An aspartate on a strand, next to a patch of leucine, isoleucine and phenylalanine side chains, marked this site on a nucleotidyltransferase family protein from Mucilaginibacter. The binder was an 87-residue minibinder. Nothing was tested at the bench: every structure and every effect on binding was a model's prediction.

Target sequence: MVCNKAIFQSSEFINLCKLHKVKELYAFGSVARGTDNEASDIDLIVEIDELNPISKGKLLLSLFNKFEAYFNKKVDLLTVDSVQNPVLEEYIGTSKEIVYARD

Starting binder: NNKEKKKIGELTPEEAEEKFKEHLLAYGFRPSDIPRQKERILEIMRKAGENEEEFLRELAKEGEPEFVEFVRKHPEVFEVIKERARQ

Here is the predicted structure of the unmutated complex.
Amino acid sequence: MVCNKAIFQSSEFINLCKLHKVKELYAFGSVARGTDNEASDIDLIVEIDELNPISKGKLLLSLFNKFEAYFNKKVDLLTVDSVQNPVLEEYIGTSKEIVYARD
Amino acid sequence: NNKEKKKIGELTPEEAEEKFKEHLLAYGFRPSDIPRQKERILEIMRKAGENEEEFLRELAKEGEPEFVEFVRKHPEVFEVIKERARQ
Repeated sequence: MVCNKAIFQSSEFINLCKLHKVKELYAFGSVARGTDNEASDIDLIVEIDELNPISKGKLLLSLFNKFEAYFNKKVDLLTVDSVQNPVLEEYIGTSKEIVYARD
Repeated sequence: NNKEKKKIGELTPEEAEEKFKEHLLAYGFRPSDIPRQKERILEIMRKAGENEEEFLRELAKEGEPEFVEFVRKHPEVFEVIKERARQ
């Protein structure tokens, strides 16, 4: 396990979430199960508090790039709406853990 | 909305690519899938000859009704795809 709770509690990580209007962020896959290693991707599900879809897309692209830099790993960043697909829901399973929530 | 149309016609290849990615993420494609989806969408645009009705008809055949609705609701999406296909 290389992604511990401290990496999600740093001021840098929290500031990235705030700057991108993140309401909630979840980890899933190996990070959520605590089985990640140095080769593991970071799998995340995000809800962004932006009603305009085009503006939301700008935030998503920016957040994706900054997360890959912050974690120094490949990141897969899904939106809450995208996980309603039954195949993705099965892939995500029950191993989903909240790692950020806005006050 | 006229400001967005003016800027699209003046986009560099890099700016058009960035906006294209933003729109695909806005729709809900995940980042890892964007390279494949981008190439598929551009191929459809080139076959449609920049005709919006033909583009949407071809896109609907690929089984993307929600994306067709997204493009109809956001005219700048079609214009960015068109500009990117020209480059």

At the start, the binder's first helix lay against a target helix, with K21 on L61, E22 on G57, K58 and L61, H23 on I54, and L25 on L60 and L61. Its K19 sat near the like-charged target K58. Further along the binder, R30 formed a salt bridge with the target's aspartate, D76, while P31 rested on F64 and L77, and H74 on P53 and I54.

Trial 1 made the change L25→F, which the model said strengthened the interface. The binder's leucine had touched target L60 and L61; phenylalanine kept both and also reached F64, although binder E22 lost contact with G57. The larger aromatic ring probably covered this hydrophobic patch more fully. The variant became the working design.

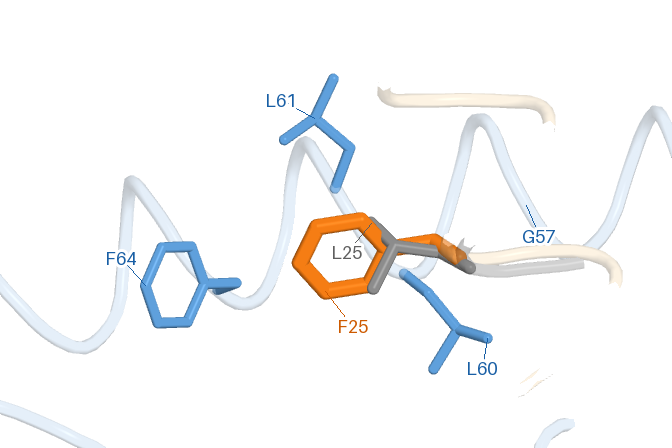
L25→F beside target G57, L60, L61 and F64, with the old side chain gray, the new one orange and the target's residues blue. Throughout, dashed lines are the polar contacts of just the one model drawn; the description keeps to bonds found in a majority of the models.

When trial 2 introduced K21→M and S32→R, predicted binding improved. Methionine lay on target L61 as lysine had, but without bringing a charge to a nonpolar neighbor. In the binder's second helix, serine had only grazed target D76, whereas arginine lay against it and formed salt bridges with both D43 and D76. Either change could have helped, and both were carried forward.

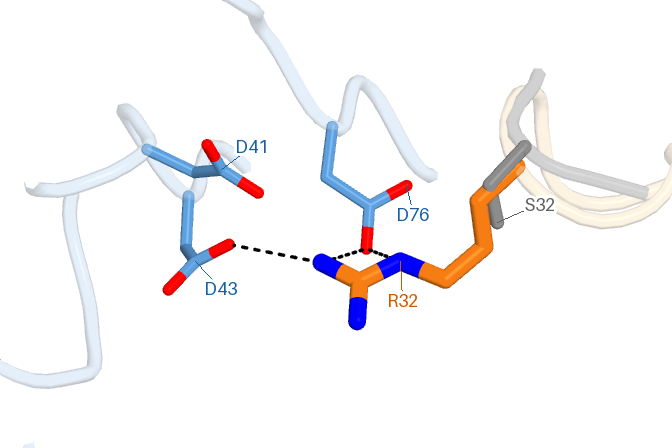
S32→R with target D41, D43 and D76.

Bearing F25→E and A26→W, the binder of trial 3 was predicted to bind much less strongly. The model could not place it reliably, so there were no new contacts to read. A carboxylate had replaced the ring on target L60, L61 and F64, and a bulky indole had replaced the alanine against I54. Either might have been disruptive, and neither was kept.

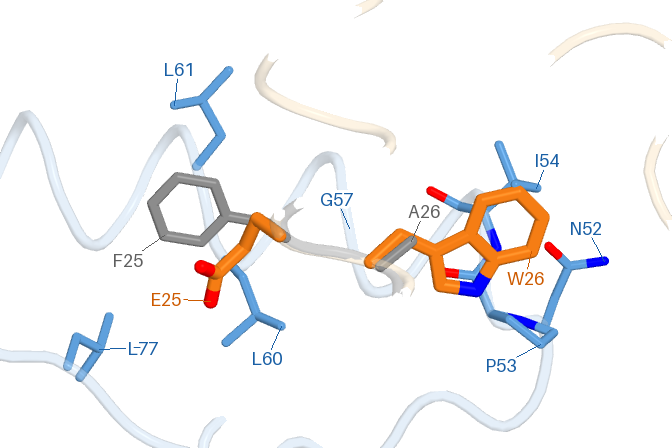
F25→E and A26→W laid onto the working design's pose, near target I54, G57, L60 and L61.

With G28→A in place in trial 4, the target was engaged far worse in the model, and the binder's position became uncertain. The glycine, in the loop after the first helix, had only brushed target S82, which hardly explained the loss. Glycine can adopt backbone angles that alanine disfavors, and this loop may have needed them.

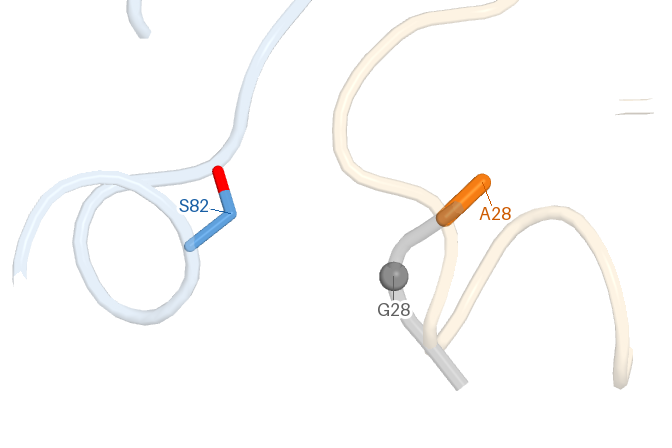
G28→A beside target S82.

Given H23→L and A26→I in trial 5, the model expected greatly diminished binding and found no dependable arrangement of the two chains. Both original binder residues had rested on target I54. Extra hydrophobic surface might seem to suit an isoleucine neighbor, but these branched side chains may not have fitted the space.

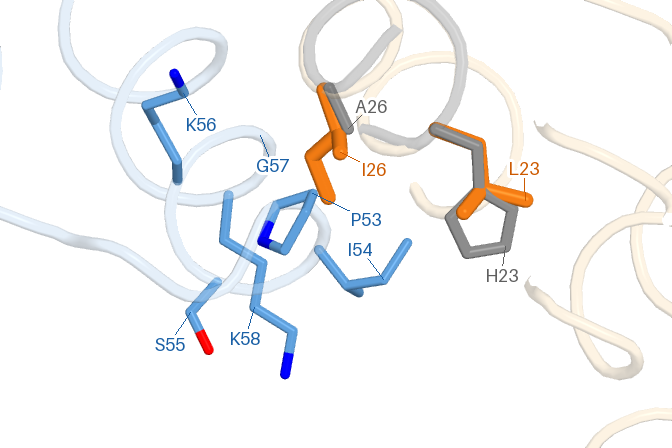
H23→L and A26→I laid onto the working design's pose, near target P53, I54, G57 and K58.

Trial 6 paired R32→H with H74→G, and the model said the interface weakened sharply. Histidine, shorter and mostly uncharged, only skimmed target D76 and made neither of the arginine's salt bridges. Glycine gave up the contacts with P53 and I54, and binder H23 and A26 also came off I54. Both ends of the interface lost contacts, so the blame could not be divided.

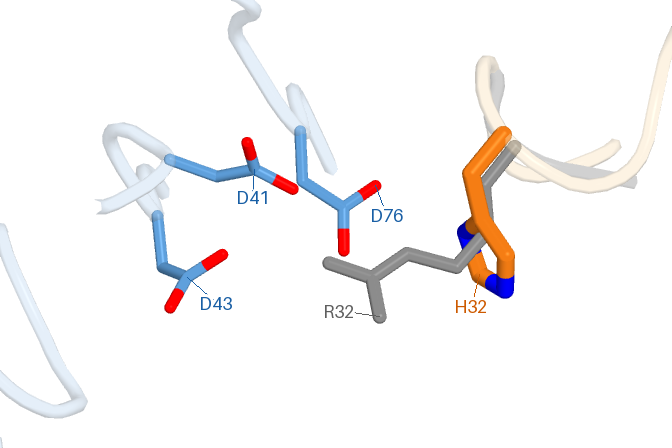
R32→H with target D41, D43 and D76.

When E22→N was introduced in trial 7, predicted binding declined steeply, leaving no trustworthy pose. The binder's glutamate had lain along target K58 and L61. Asparagine is shorter, neutral and less favorable in a helix, so lost reach, lost attraction to the lysine or a less stable helix could each have contributed.

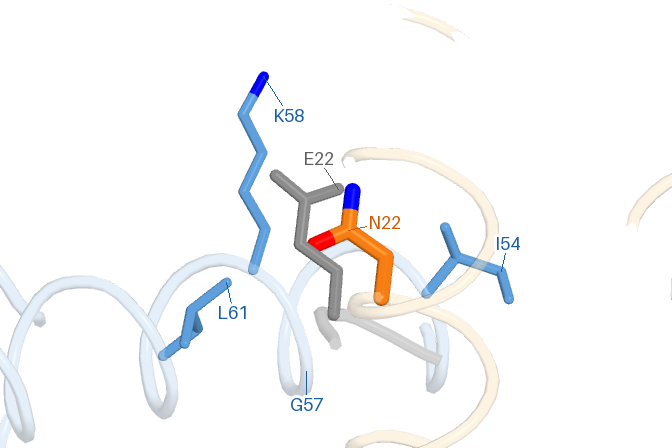
E22→N among target I54, G57, K58 and L61.

Bearing P31→W, the binder of trial 8 was expected to bind far less strongly. Proline, in the second helix, had nestled against target F64 and L77. Tryptophan kept F64, touched V75 and D76, and made hydrogen bonds to the V75 backbone and, through backbone, with D76, but it lost L77. The new bonds evidently did not compensate, perhaps because proline's compact, rigid ring fitted the spot and shaped the binder's backbone.

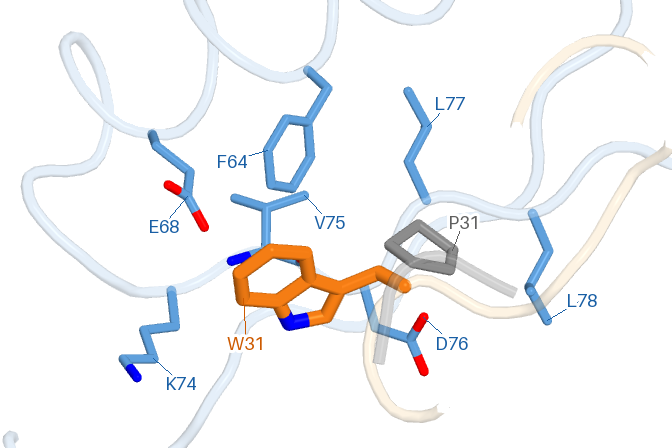
P31→W with target F64, V75, D76 and L77.

With A26→Q in place in trial 9, predicted engagement was much worse, and the model could not settle on a pose. Here the binder's alanine against target I54 was changed alone. Tryptophan, isoleucine and glutamine differ in chemistry but are all larger than alanine, which suggested a shortage of room.

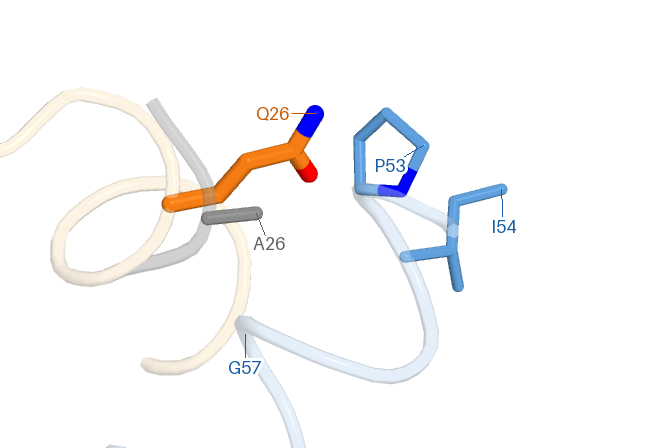
A26→Q near target P53, I54 and G57.

Given F25→A and E66→K in trial 10, the model expected diminished binding. Alanine touched only target G57, giving up L60, L61 and F64. In the fourth helix, lysine lost the glutamate's faint contact with target Q84. Elsewhere, binder M21 and E22 left L61, P31 traded L77 for L60, and R32 reached F64. Removing the ring plausibly let the interface shift, though a part for E66→K could not be excluded.

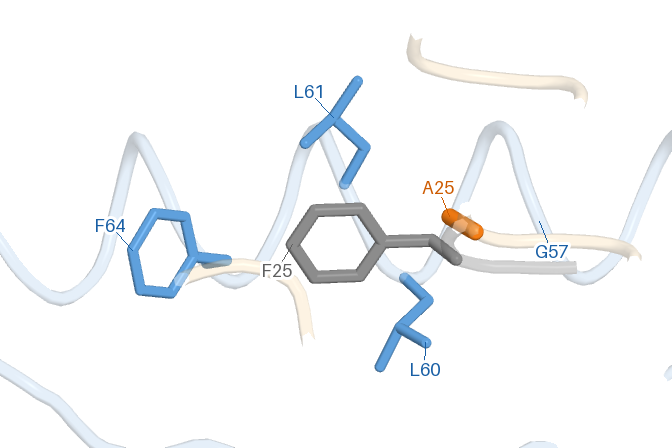
F25→A with target G57, L60, L61 and F64.

Trial 11 combined P31→W and R32→N, which the model said weakened the interface greatly. Tryptophan again lost target L77, while touching F64 and D76 and hydrogen bonding to the V75 backbone. Asparagine made no lasting contact where arginine had bridged D43 and D76. Since P31→W alone had been very costly, this said little about position 32.

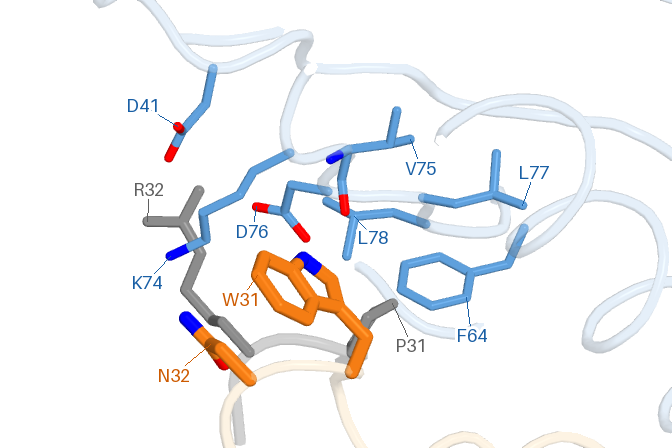
P31→W and R32→N near target D41, F64, V75, D76 and L77.

When H23→M and H74→M were introduced in trial 12, predicted binding fell a long way. The binder's M74 still lay on target P53 and I54, but M23 lost its hold on I54, as did A26, while E22 regained G57. Flexible methionines may have supported this end of the interface less well than the flat histidine rings.

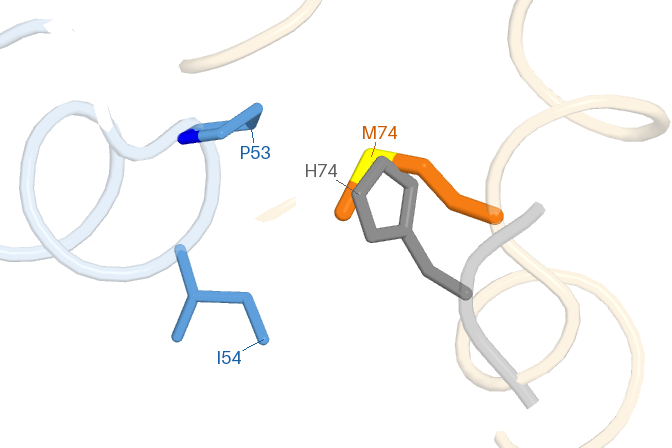
H74→M against target P53 and I54.

Bearing F25→L and P31→L, the binder of trial 13 was predicted to bind much more weakly. L25 kept target L60 and L61 but lost F64, and binder E22 touched G57 again, reversing trial 1. L31 touched F64 and L77 just as proline had, so any cost at that position lay in something the contacts did not show, possibly backbone shape.

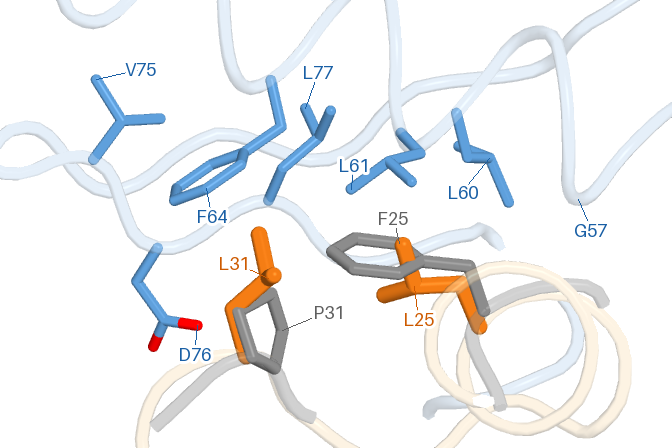
F25→L and P31→L with target L60, L61, F64 and L77.

With F25→E in place in trial 14, the target was engaged far worse in the model, with no reliable placement of the binder. This change from trial 3 was therefore damaging by itself. Burying a charge against target L60, L61 and F64 would mean stripping away its water with no partner in return.

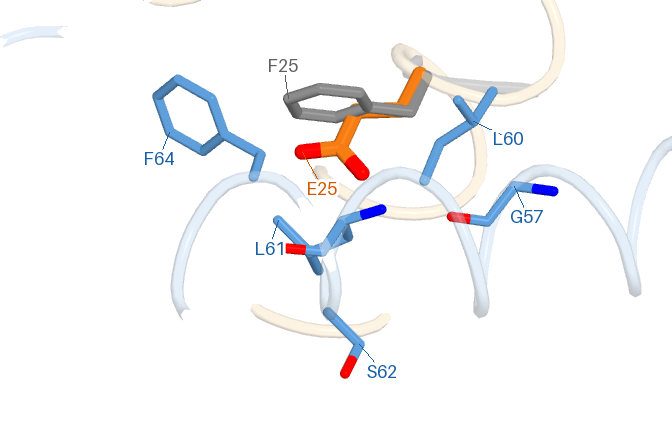
F25→E laid onto the working design's pose, near target L60, L61 and F64.

Given P31→L and P65→A in trial 15, the model expected greatly reduced binding and left the pose unresolved. Binder P65, in the fourth helix, had made no lasting target contact, whereas P31 had sat on F64 and L77. The result fitted a need for proline at 31, although losing P65 might also have altered the fold.

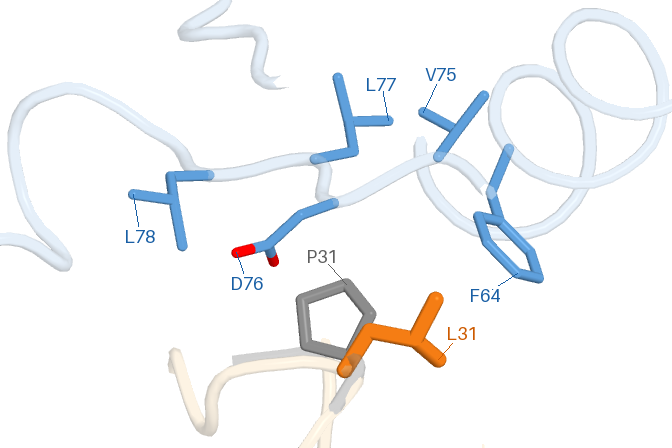
P31→L near target F64, V75, D76 and L77.

Trial 16 made N2→K and R32→S, and the model said the interface held about as well as before. Binder position 2 had no persistent target contact in either form. Serine lost the salt bridges to D43 and D76, leaving a backbone hydrogen bond with D76. The arginine thus looked dispensable, perhaps because exposed salt bridges gain little over hydration. That pointed toward K21→M for the gain in trial 2, without isolating it. The working design was retained.

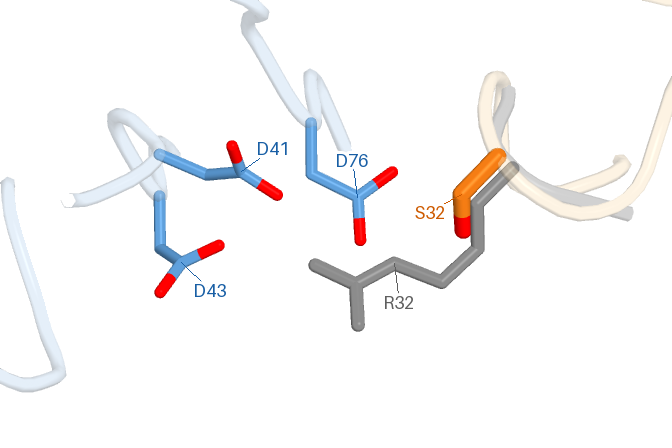
R32→S with target D41, D43 and D76.

The best design overall was that of trial 2, carrying K21→M, L25→F and S32→R. It was predicted to bind far better than the starting binder, with a confidently modelled interface.

Final binder: NNKEKKKIGELTPEEAEEKFMEHLFAYGFRPRDIPRQKERILEIMRKAGENEEEFLRELAKEGEPEFVEFVRKHPEVFEVIKERARQ

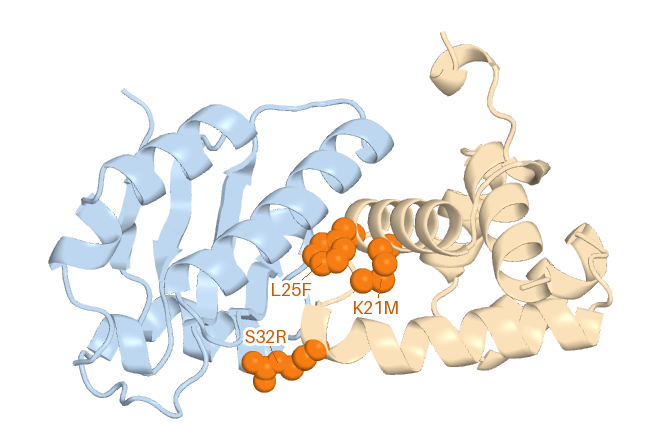
The final complex, with the target pale blue, the binder pale orange and the side chains that differ from the start as orange spheres.

The predictions favored a binder that covered the target's L60, L61 and F64 with an aromatic ring at position 25, flanked by glutamate at 22 and probably helped by methionine at 21. They favored a small alanine at 26 against target I54, glycine at loop position 28, and proline at 31 against F64 and L77. Histidines at 23 and 74, on the I54 end of the site, seemed worth keeping, though neither was changed alone. Target D76 was paired with binder R30, which was never varied, while the second arginine at 32 appeared optional. They disfavored a charged or smaller side chain at 25, more bulk at 26, 28 or 31, and asparagine at 22, even where a replacement offered new hydrogen bonds.